Reading a binder mutation by mutation: a minibinder against ribosomal protein eS24

The target is the small ribosomal subunit protein eS24, from the TACK group of archaea.

Target sequence: MELELVSRRENSLLKRDELVFRVRFRGGTPSRRELREMIARHLGKSPANIFIRRISTEYGKEEALVFVMAYHSRAMALMMEPKHIIRKNEGAEGVAS
Starting binder, 70 residues: DSEKELERARSIVKNELGDILKEQMPVFNDKIFDEAFEKFKKKVSSMKGLSEEKLENKFVNVLIKHIKSQ

Predicted complex (target, then binder):
């Protein structure tokens, strides 16, 4: 499984990097958990600060574009990210109400 | 002077985040922005020596919190 950074924009006011990765894989598409952990290792950041907004696959290809918000501040992430995105990136445990 | 610094922070935040907030937070409008700025000014009125960057960051936190409380 290969990971390539395609696009990066820094937003210093929102304390986040807005990233697009190309991921090449064999077999099925990697899980959100696997992608988040791999991207976190690539960036040298905690997975807790990595929020996958979208995974876009191309028909007939073993690759995906992964749209990511990588926060420098978890507090900002929790303020800016929609609850359903937070839930998807927190894994099996849901967000407490 | 402090009022000039506050107005500069207001302009920077509006210019950088205005379109993003309109797209991502449907409740956002100029009235809500202005309300947040007034809350921000009250919050920092007792604070001295804050850098321009710190003023901008504090205003963004107040602004997003205010938007989400709507």
């Amino acid at each position: 499984m290969e990971l390539e950074l395609v696009s990066r924009r820094e937003n210093s006011l929102l304390k986040r990097d807005e990233l697009v990765f190309r991921v090449r894989f064999r077999g099925g598409t990697p899980s959100r958990r696997e992608l988040r952990e791999m991207i976190a290792r690539h960036l040298g950041k905690s997975p807790a600060n990595i929020f996958i907004r979208r995974i876009s696959t191309e028909y007939g290809k073993e690759e995906a574009l992964v749209f990511v918000m990588a926060y420098h501040s978890r507090a900002m992430a929790l303020m800016m990210e929609p609850k359903h995105i937070i839930r998807k990136n927190e894994g099996a445990e849901g967000v407490a109400s | 002077d402090s009022e000039k610094e506050l107005e500069r922070a207001r302009s920077i935040v509006k210019n950088e985040l205005g379109d993003i907030l309109k797209e991502q937070m449907p409740v956002f409008n100029d009235k809500i922005f202005d309300e947040a700025f007034e809350k921000f000014k009250k919050k920092v009125s007792s604070m001295k020596g804050l850098s321009e960057e710190k003023l901008e960051n504090k205003f963004v936190n107040v602004l997003i919190k205010h938007i989400k409380s709507q």

The structures and the outcomes here are computed, not measured: each effect on binding is a call based on how a structure prediction model scored the interface.

1. Does M25Y/N57H reduce the starting binder's affinity for the target? Result: No, it is predicted to raise it, clearly, and this mutant becomes the working design. Residue 25 sits in the loop after helix 1, and residue 57 in helix 3. M25 packs against the target's M80; Y25 keeps that contact and adds a hydrogen bond to the backbone of M80. N57 only grazes the target's S12, L13 and K15, whereas H57 hydrogen-bonds to the backbone of S12 and rests against L13 and K15. The binder's Q24 also gains a hydrogen bond to the M80 backbone. Plausibly, each new ring offers both a flat surface and a polar group, but the two mutations come together and cannot be credited separately.

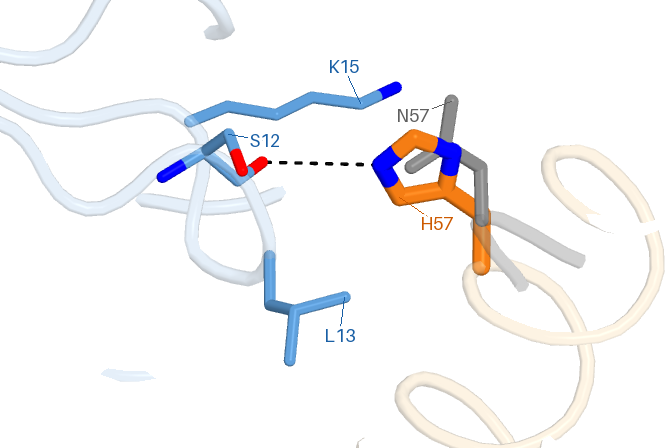
N57H beside the target's S12, L13 and K15, with the old side chain in gray, the new one in orange and the target's residues in blue. Here and below, any dashes link polar atoms that lie close in one sampled model; only those that persist from model to model count as bonds in the text.

2. After V13F/E16D, how well does this binder bind? Result: Probably much less well than before, so the working design stands. Both residues are in helix 1 and face the target's L13: V13 brushes it, and E16 packs against it. For the mutant, the model settles on no trustworthy placement, so there are no new contacts to compare. One inference is that a bulky phenylalanine crowds a spot where valine only just touches, while the shorter aspartate reaches less far. Which of the two does the harm is not resolved.

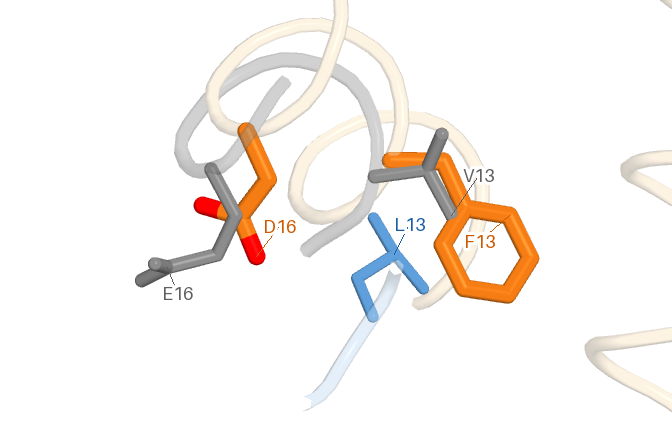
E16D and V13F, drawn with the target's L13.

3. Does the H57D/V60E variant enhance binding of the binder to the target? Result: No, it is predicted to reduce binding by a wide margin, and the working design is kept. Both positions lie in helix 3. H57 holds the backbone of the target's S12 and packs on L13 and K15; V60 packs on L13. With both mutations in place, the predicted pose is too uncertain to read. An acid at 57 might have been hoped to pair with the positive K15, but any such gain does not rescue the pair. The likely difficulty is that V60E sets a charge against greasy L13, though the mutant does not isolate it.

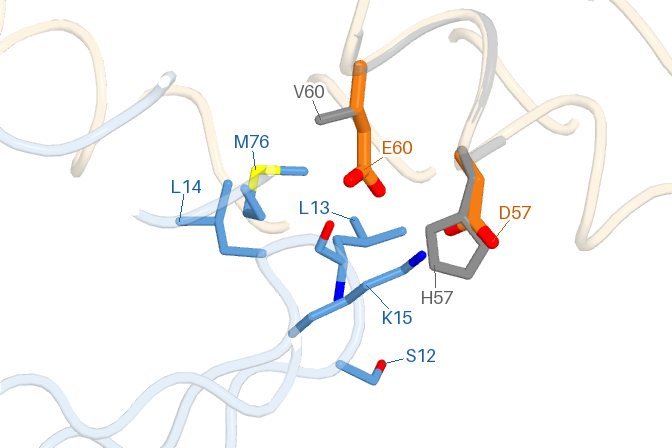
H57D and V60E laid onto the earlier design's pose, near the target's S12, L13, L14, K15 and M76.

4. What would you expect if E56Y/V60T were applied to the binder and then tested against the target? Result: Expect weaker binding, likely by a clear margin; the working design does not change. These are again helix 3 positions. E56 merely grazes the target's L13, and Y56 now packs on it. V60 goes the other way: its firm contact with L13 becomes, in T60, a light touch on L13, L14 and M76. So one contact is gained and one loosened, and the sum is predicted to be a loss. Threonine is close to valine in size but more polar, which may suit this oily patch less well. The pairing leaves that as a suspicion.

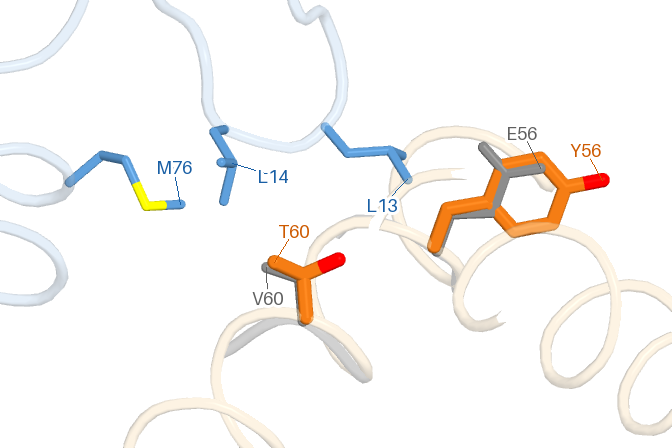
V60T and E56Y, with the target's L13, L14 and M76.

5. Does I12L/Y25R reduce the binder's affinity for the target? Result: Yes, it is predicted to reduce it, clearly, and the mutant is set aside. I12, in helix 1, only skims the target's L13, and L12 packs on it. In the loop, Y25 gives up its hydrogen bond to the M80 backbone and its packing on M80, and R25 just skims M80, E81 and P82. The binder's Q24 loses its own hydrogen bond to M80 as well. A long, charged arginine is probably a poor stand-in for an aromatic ring against methionine, even with the target's acidic E81 nearby. Still, the two mutations were not tried apart.

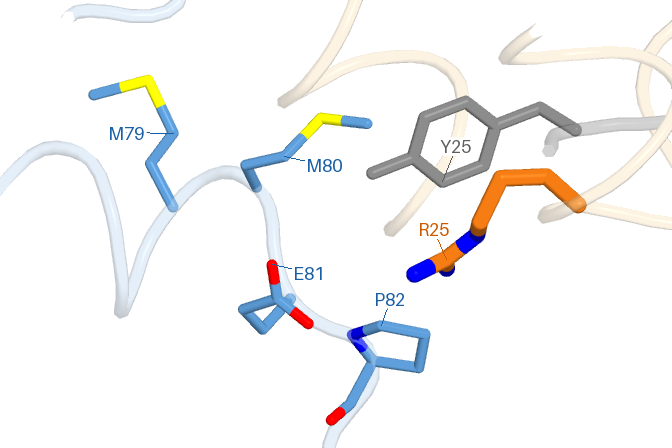
Y25R, with the target's M79, M80, E81 and P82.

6. After Q24W, how well does this binder bind? Result: Probably far less well than before, so the working design is unchanged. This is a single mutation, and the predicted loss belongs to it alone. Q24, at the end of helix 1, hydrogen-bonds to the target's R53 and to the backbone of M80. With tryptophan there, no dependable pose emerges. The likely reading is that tryptophan is too bulky for this spot and poorly equipped to replace glutamine's two polar contacts.

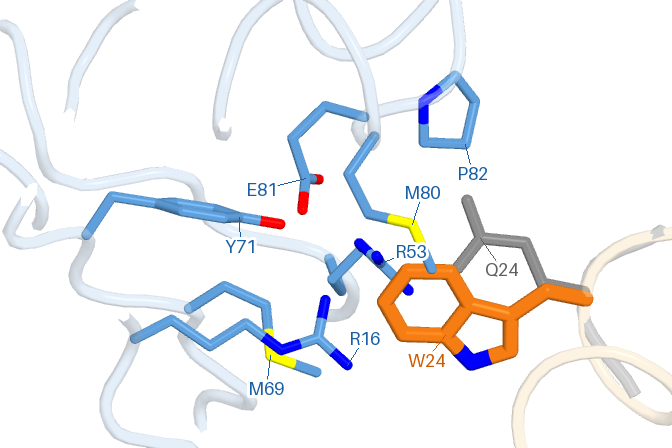
Q24W laid onto the earlier design's pose, around the target's R16, R53, M69, Y71, M80, E81 and P82.

7. Does the Y25M/I64V variant enhance binding of the binder to the target? Result: No, it is predicted to reduce binding, clearly, and the working design holds. Y25M restores the starting residue in the loop: M25 still packs on the target's M80 but loses the hydrogen bond to its backbone. In helix 3, V64 rests on M79 and M80 just as I64 did. Other contacts slip too: the binder's Q24 lets go of the M80 backbone, and H57 loses its hydrogen bond to S12 and its packing on K15. Methionine has the grease but not tyrosine's polar group, which may matter here, although valine's smaller size could also contribute.

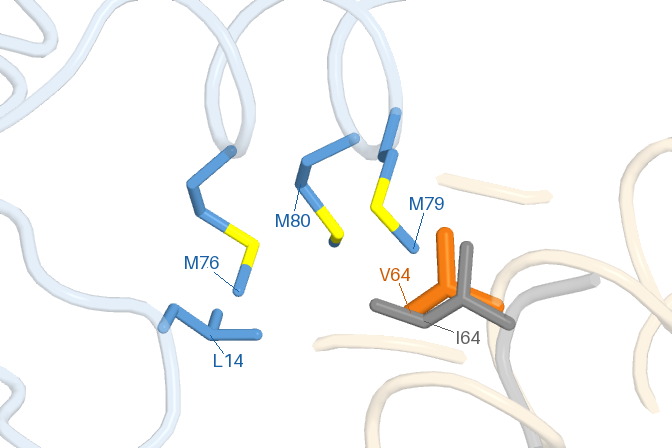
I64V, with the target's L14, M76, M79 and M80.

8. What would you expect if L21F/Q24Y were applied to the binder and then tested against the target? Result: Expect stronger binding, probably by a clear margin; this mutant is the new working design. Both residues are in helix 1. L21 only touches the target's M80, while F21 packs on it. Q24 trades its hydrogen bonds to R53 and the M80 backbone for a hydrogen bond from Y24 to R16 and packing on R53 and M80. Nearby, Y25 shifts its packing from M80 to P82 and K65 loses M79, but K68 gains hydrogen bonds to the backbone of L78 and E81. Two aromatic rings probably cover more of this surface than the side chains they replace, though the credit is shared.

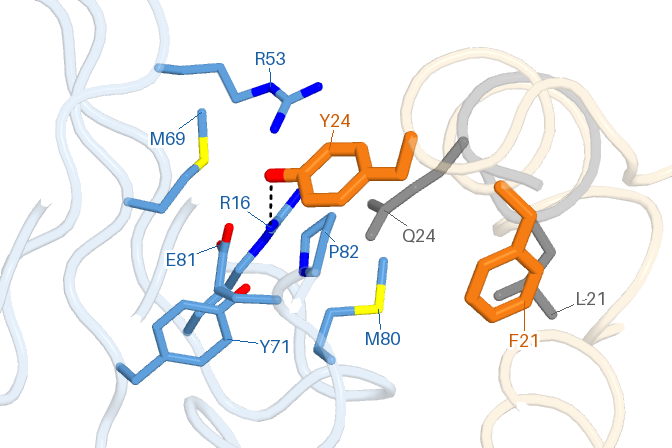
Q24Y and L21F, with the target's R16, R53, M69, Y71, M80, E81 and P82.

9. Does I20E/F21R reduce the binder's affinity for the target? Result: Yes, by a wide margin according to the prediction, and the working design stays. These neighbors in helix 1 each press a greasy side chain on the target, I20 on L14 and F21 on M80. The mutant gives no pose firm enough to trace what E20 and R21 do instead. The probable cause is charge placed against oily residues, which offer it no partner. Since both positions change at once, the damage cannot be divided between them.

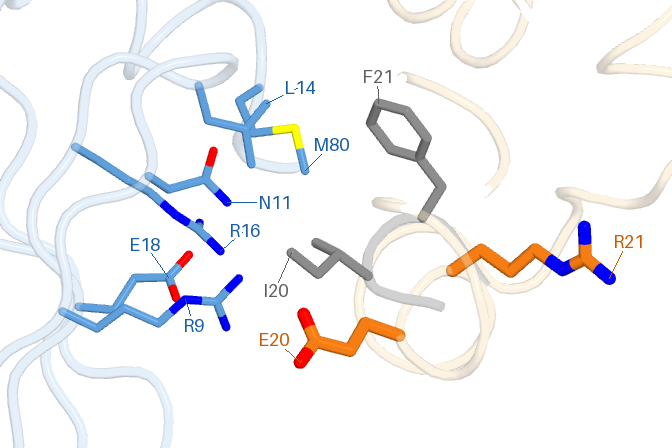
I20E and F21R laid onto the earlier design's pose, near the target's R9, N11, L14, R16, E18 and M80.

10. After K4A, how well does this binder bind? Result: Probably about as well as before, so there is no reason to replace the working design. K4 lies near the start of helix 1 and has no steady contact with the target; neither does A4. Removing a long, charged side chain therefore takes nothing visible from the interface, which fits the flat prediction. A position like this is likely free to vary as far as binding goes.

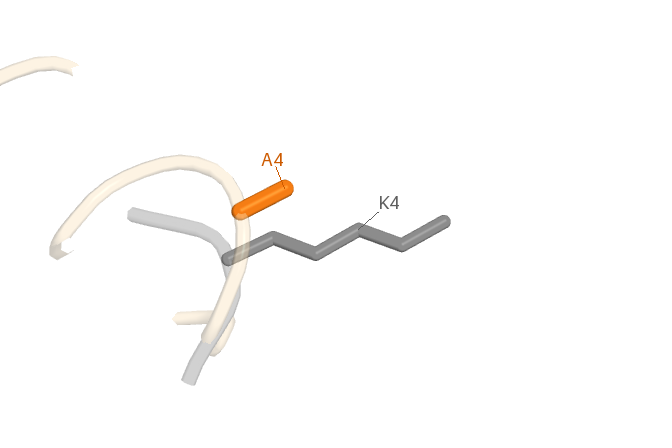
K4A, with no target residue close enough to be drawn.

11. Does the Y25V/E56D variant enhance binding of the binder to the target? Result: No, it is predicted to reduce binding severely, and the working design is retained. In the loop, Y25 hydrogen-bonds to the backbone of the target's M80 and packs on P82. In helix 3, E56 no more than grazes L13. The mutant's pose is too doubtful to show what V25 and D56 touch. Valine is small and has no polar group, so it probably cannot do what tyrosine does. That makes a reasonable suspect, but E56D came along with it.

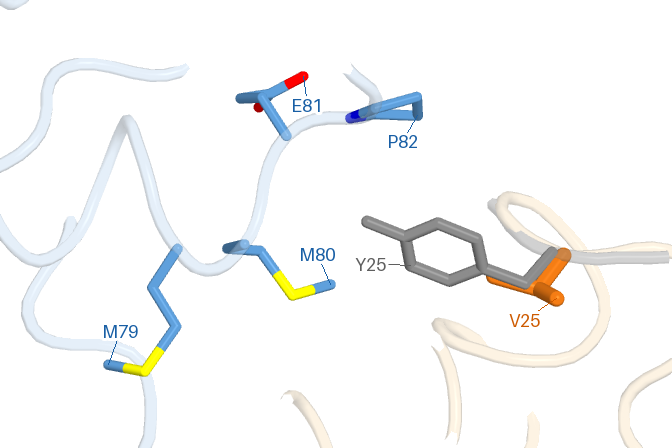
Y25V laid onto the earlier design's pose, with the target's M79, M80, E81 and P82.

12. What would you expect if F21M were applied to the binder and then tested against the target? Result: Expect stronger binding, probably by a clear margin, and carry this mutant forward as the working design. The mutation stands alone, so the predicted gain is its own. Yet the contact list barely helps: F21 in helix 1 packs on the target's M80, and so does M21. What differs must be finer than a list of neighbors can show. Perhaps methionine's slim, flexible chain settles against M80 more easily than a rigid ring.

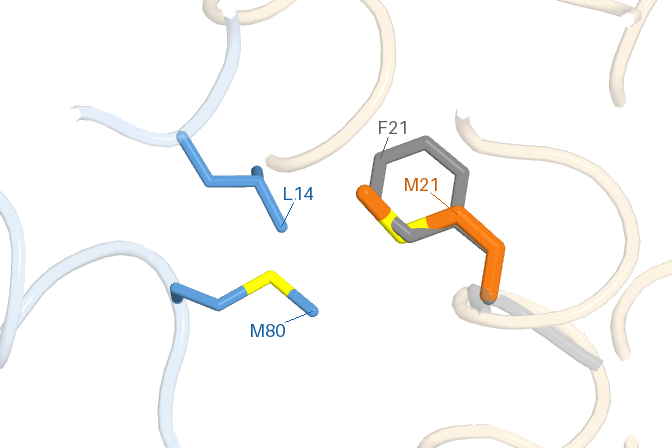
F21M, with the target's L14 and M80.

13. Does Y25L reduce the binder's affinity for the target? Result: Yes, it is predicted to reduce it drastically, and the working design remains. This mutant tests the loop position by itself. Y25 holds the backbone of the target's M80 with a hydrogen bond and packs on P82; with leucine, no reliable pose is found. Leucine is greasy enough, but it has neither an aromatic ring nor a polar group. The likely lesson is that grease alone does not satisfy this position.

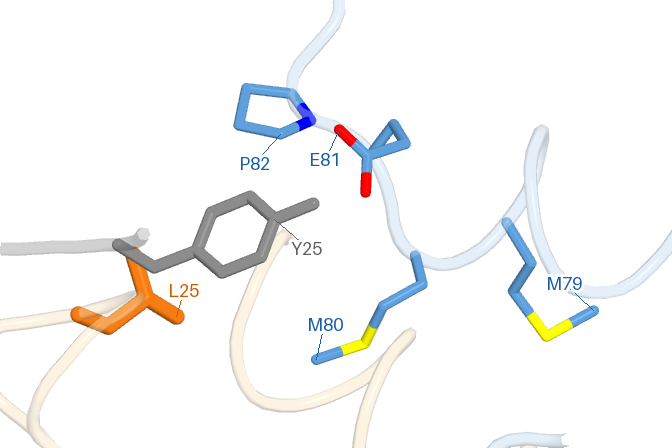
Y25L, with the target's M79, M80, E81 and P82.

14. After Y25H/E52Q, how well does this binder bind? Result: Probably less well than before, by a clear margin, so the working design is not replaced. E52, in helix 3, has no steady contact with the target before or after its mutation. In the loop, H25 loses both the hydrogen bond to the M80 backbone and the packing on P82, and just brushes M80. Around it, the binder's Y24 gains a hydrogen bond to the target's E81 and K65 packs on M79, but E23 loses its salt bridge with R53 and K68 its hydrogen bond to the E81 backbone. Histidine is aromatic and polar but smaller than tyrosine, and may fall short for that reason.

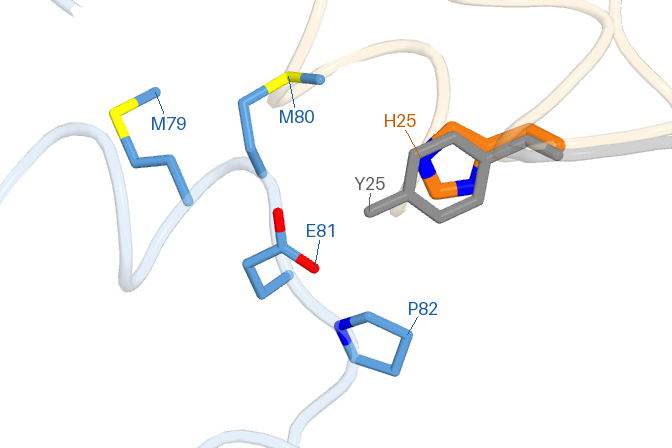
Y25H, with the target's M79, M80, E81 and P82.

15. Does the V13I/Y24W variant enhance binding of the binder to the target? Result: No, a large loss of binding is predicted, and the working design carries on. Both residues are in helix 1. V13 lightly touches the target's L13; Y24 hydrogen-bonds to R16 and packs on R53 and M80. The mutant yields no pose clear enough to compare. Tryptophan is aromatic like tyrosine but larger, so its bulk is a plausible problem, in keeping with the earlier loss from Q24W. The part played by V13I stays unknown.

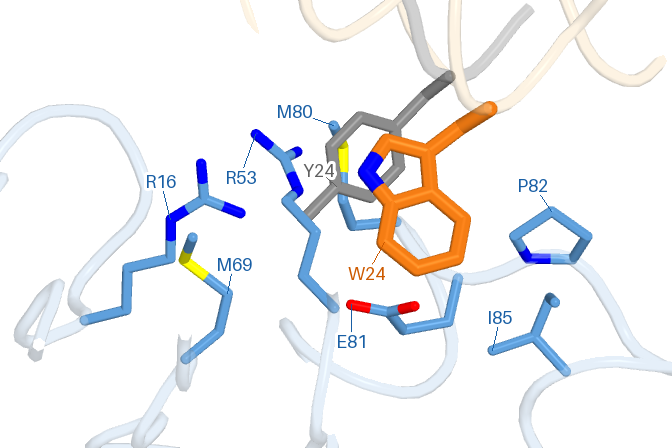
Y24W, with the target's R16, R53, M69, M80, E81, P82 and I85.

16. What would you expect if L17H were applied to the binder and then tested against the target? Result: Expect much weaker binding, likely, with the working design left as it is. This is a lone mutation in the middle of helix 1, where L17 packs on both L13 and L14 of the target. Once histidine takes its place, the model has no confidence in where the parts sit. The simplest inference is that a polar ring is a poor partner for two leucines that had been matched by a third.

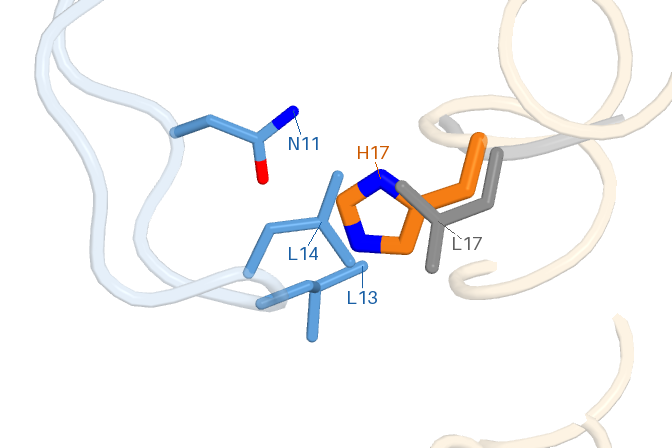
L17H laid onto the earlier design's pose, with the target's N11, L13 and L14.

17. Does M21W/N61T reduce the binder's affinity for the target? Result: Yes, and the predicted drop is large, so the working design survives. Here the contacts look deceptively calm. In helix 1, W21 packs on the target's M80 as M21 did; in helix 3, T61 packs on M79 as N61 did. Nothing in those contacts explains the size of the loss. Tryptophan's bulk may strain the fit at 21, but that is a guess, and N61T could share the blame.

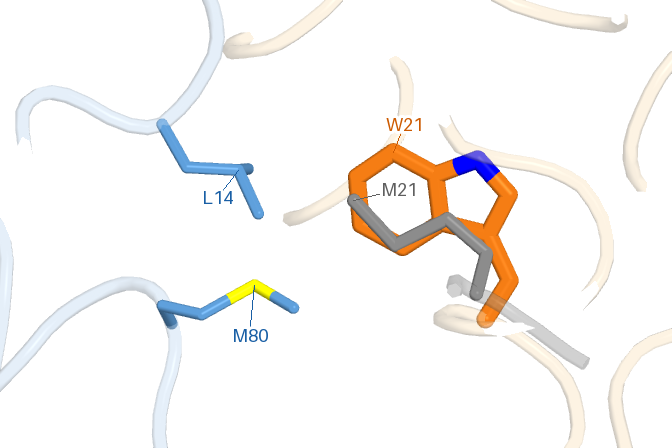
M21W, with the target's L14 and M80.

18. After Y24D/Y25F, how well does this binder bind? Result: Probably far less well than before, and the working design is kept. At the end of helix 1, D24 forms a salt bridge with the target's R53, but the hydrogen bond to R16 and the packing on R53 and M80 are gone. The binder's neighboring E23 loses its own salt bridge with R53. In the loop, F25 loses the hydrogen bond to the M80 backbone and the packing on P82, and only touches M80. Phenylalanine is essentially tyrosine without the hydroxyl, so that missing polar group probably counts, alongside whatever Y24D costs.

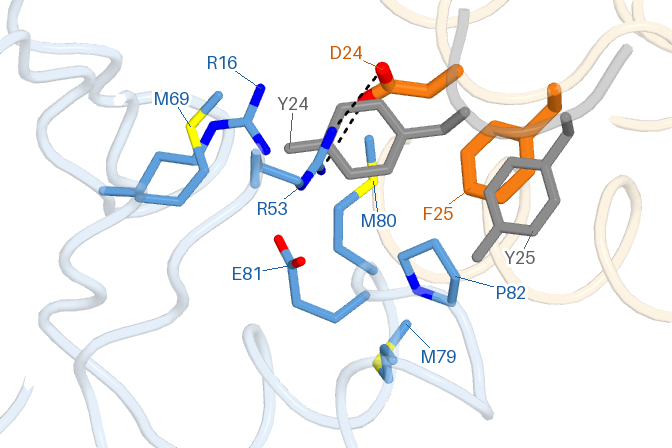
Y24D and Y25F, with the target's R16, R53, M69, M79, M80, E81 and P82.

19. Does the M21P/I64D variant enhance binding of the binder to the target? Result: No, binding is predicted to fall sharply, and the working design stays in place. M21 in helix 1 packs on the target's M80, and I64 in helix 3 packs on M79 and M80. No believable pose is left for P21 and D64. Proline tends to disrupt a helix, and aspartate puts a charge against methionines; either could be enough, and the mutant does not say which dominates.

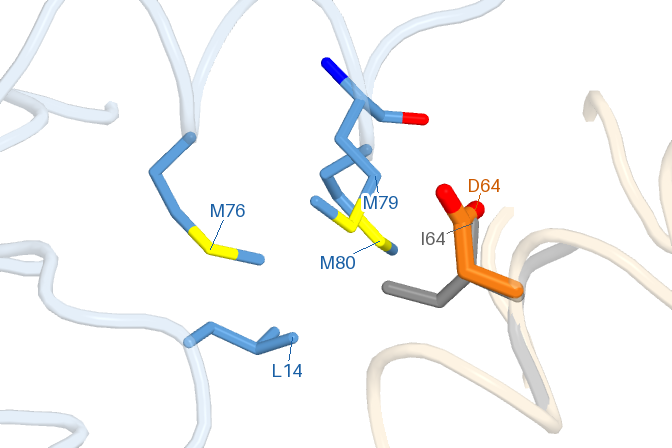
I64D laid onto the earlier design's pose, with the target's L14, M76, M79 and M80.

The best design overall is therefore the one produced by F21M. It differs from the starting binder by L21M, Q24Y, M25Y and N57H, and its predicted binding is far better than the start's.

Final binder: DSEKELERARSIVKNELGDIMKEYYPVFNDKIFDEAFEKFKKKVSSMKGLSEEKLEHKFVNVLIKHIKSQ

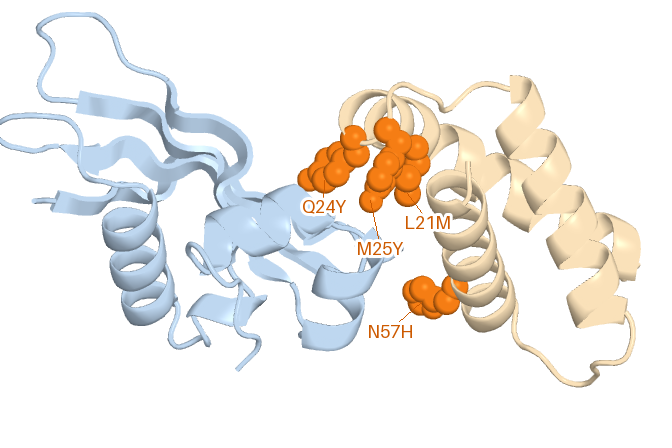
The whole final complex, with the target in pale blue, the binder in pale orange and the side chains that differ from the start as orange spheres.

What does this target want from a binder? The predictions favor a greasy core with polar contacts around it. In helix 1, L17 and I20 cover the target's L13 and L14, and M21 covers M80. Histidine at 17 is predicted to be very costly on its own; charges at 20 and 21 fail as a pair. At 21, methionine is favored over phenylalanine in a direct comparison, while tryptophan and proline appear only in losing pairs.

At the end of that helix, position 24 favors tyrosine, which reaches R16, R53 and M80, although its gain arrived together with L21F. Tryptophan is best avoided there, and aspartate looks poor despite its salt bridge. Next door, E23 pairs with R53 in the final model, but no mutation tests it directly.

Position 25 speaks most consistently. Tyrosine, with its ring and its hydrogen bond to the M80 backbone, is favored over methionine, arginine, valine, leucine, histidine and phenylalanine. Only leucine was tried alone, so the other comparisons carry some doubt.

In helix 3, the predictions favor small or medium greasy side chains at 60 and 64, facing L13 and the methionines M79 and M80. Acids there coincide with large losses, always in pairs. H57 is the favored choice for reaching S12, L13 and K15, again from paired evidence, and K68 holds backbone positions at L78, M79 and E81 but is never mutated. Far from the interface, as at residue 4, a change is expected to matter little.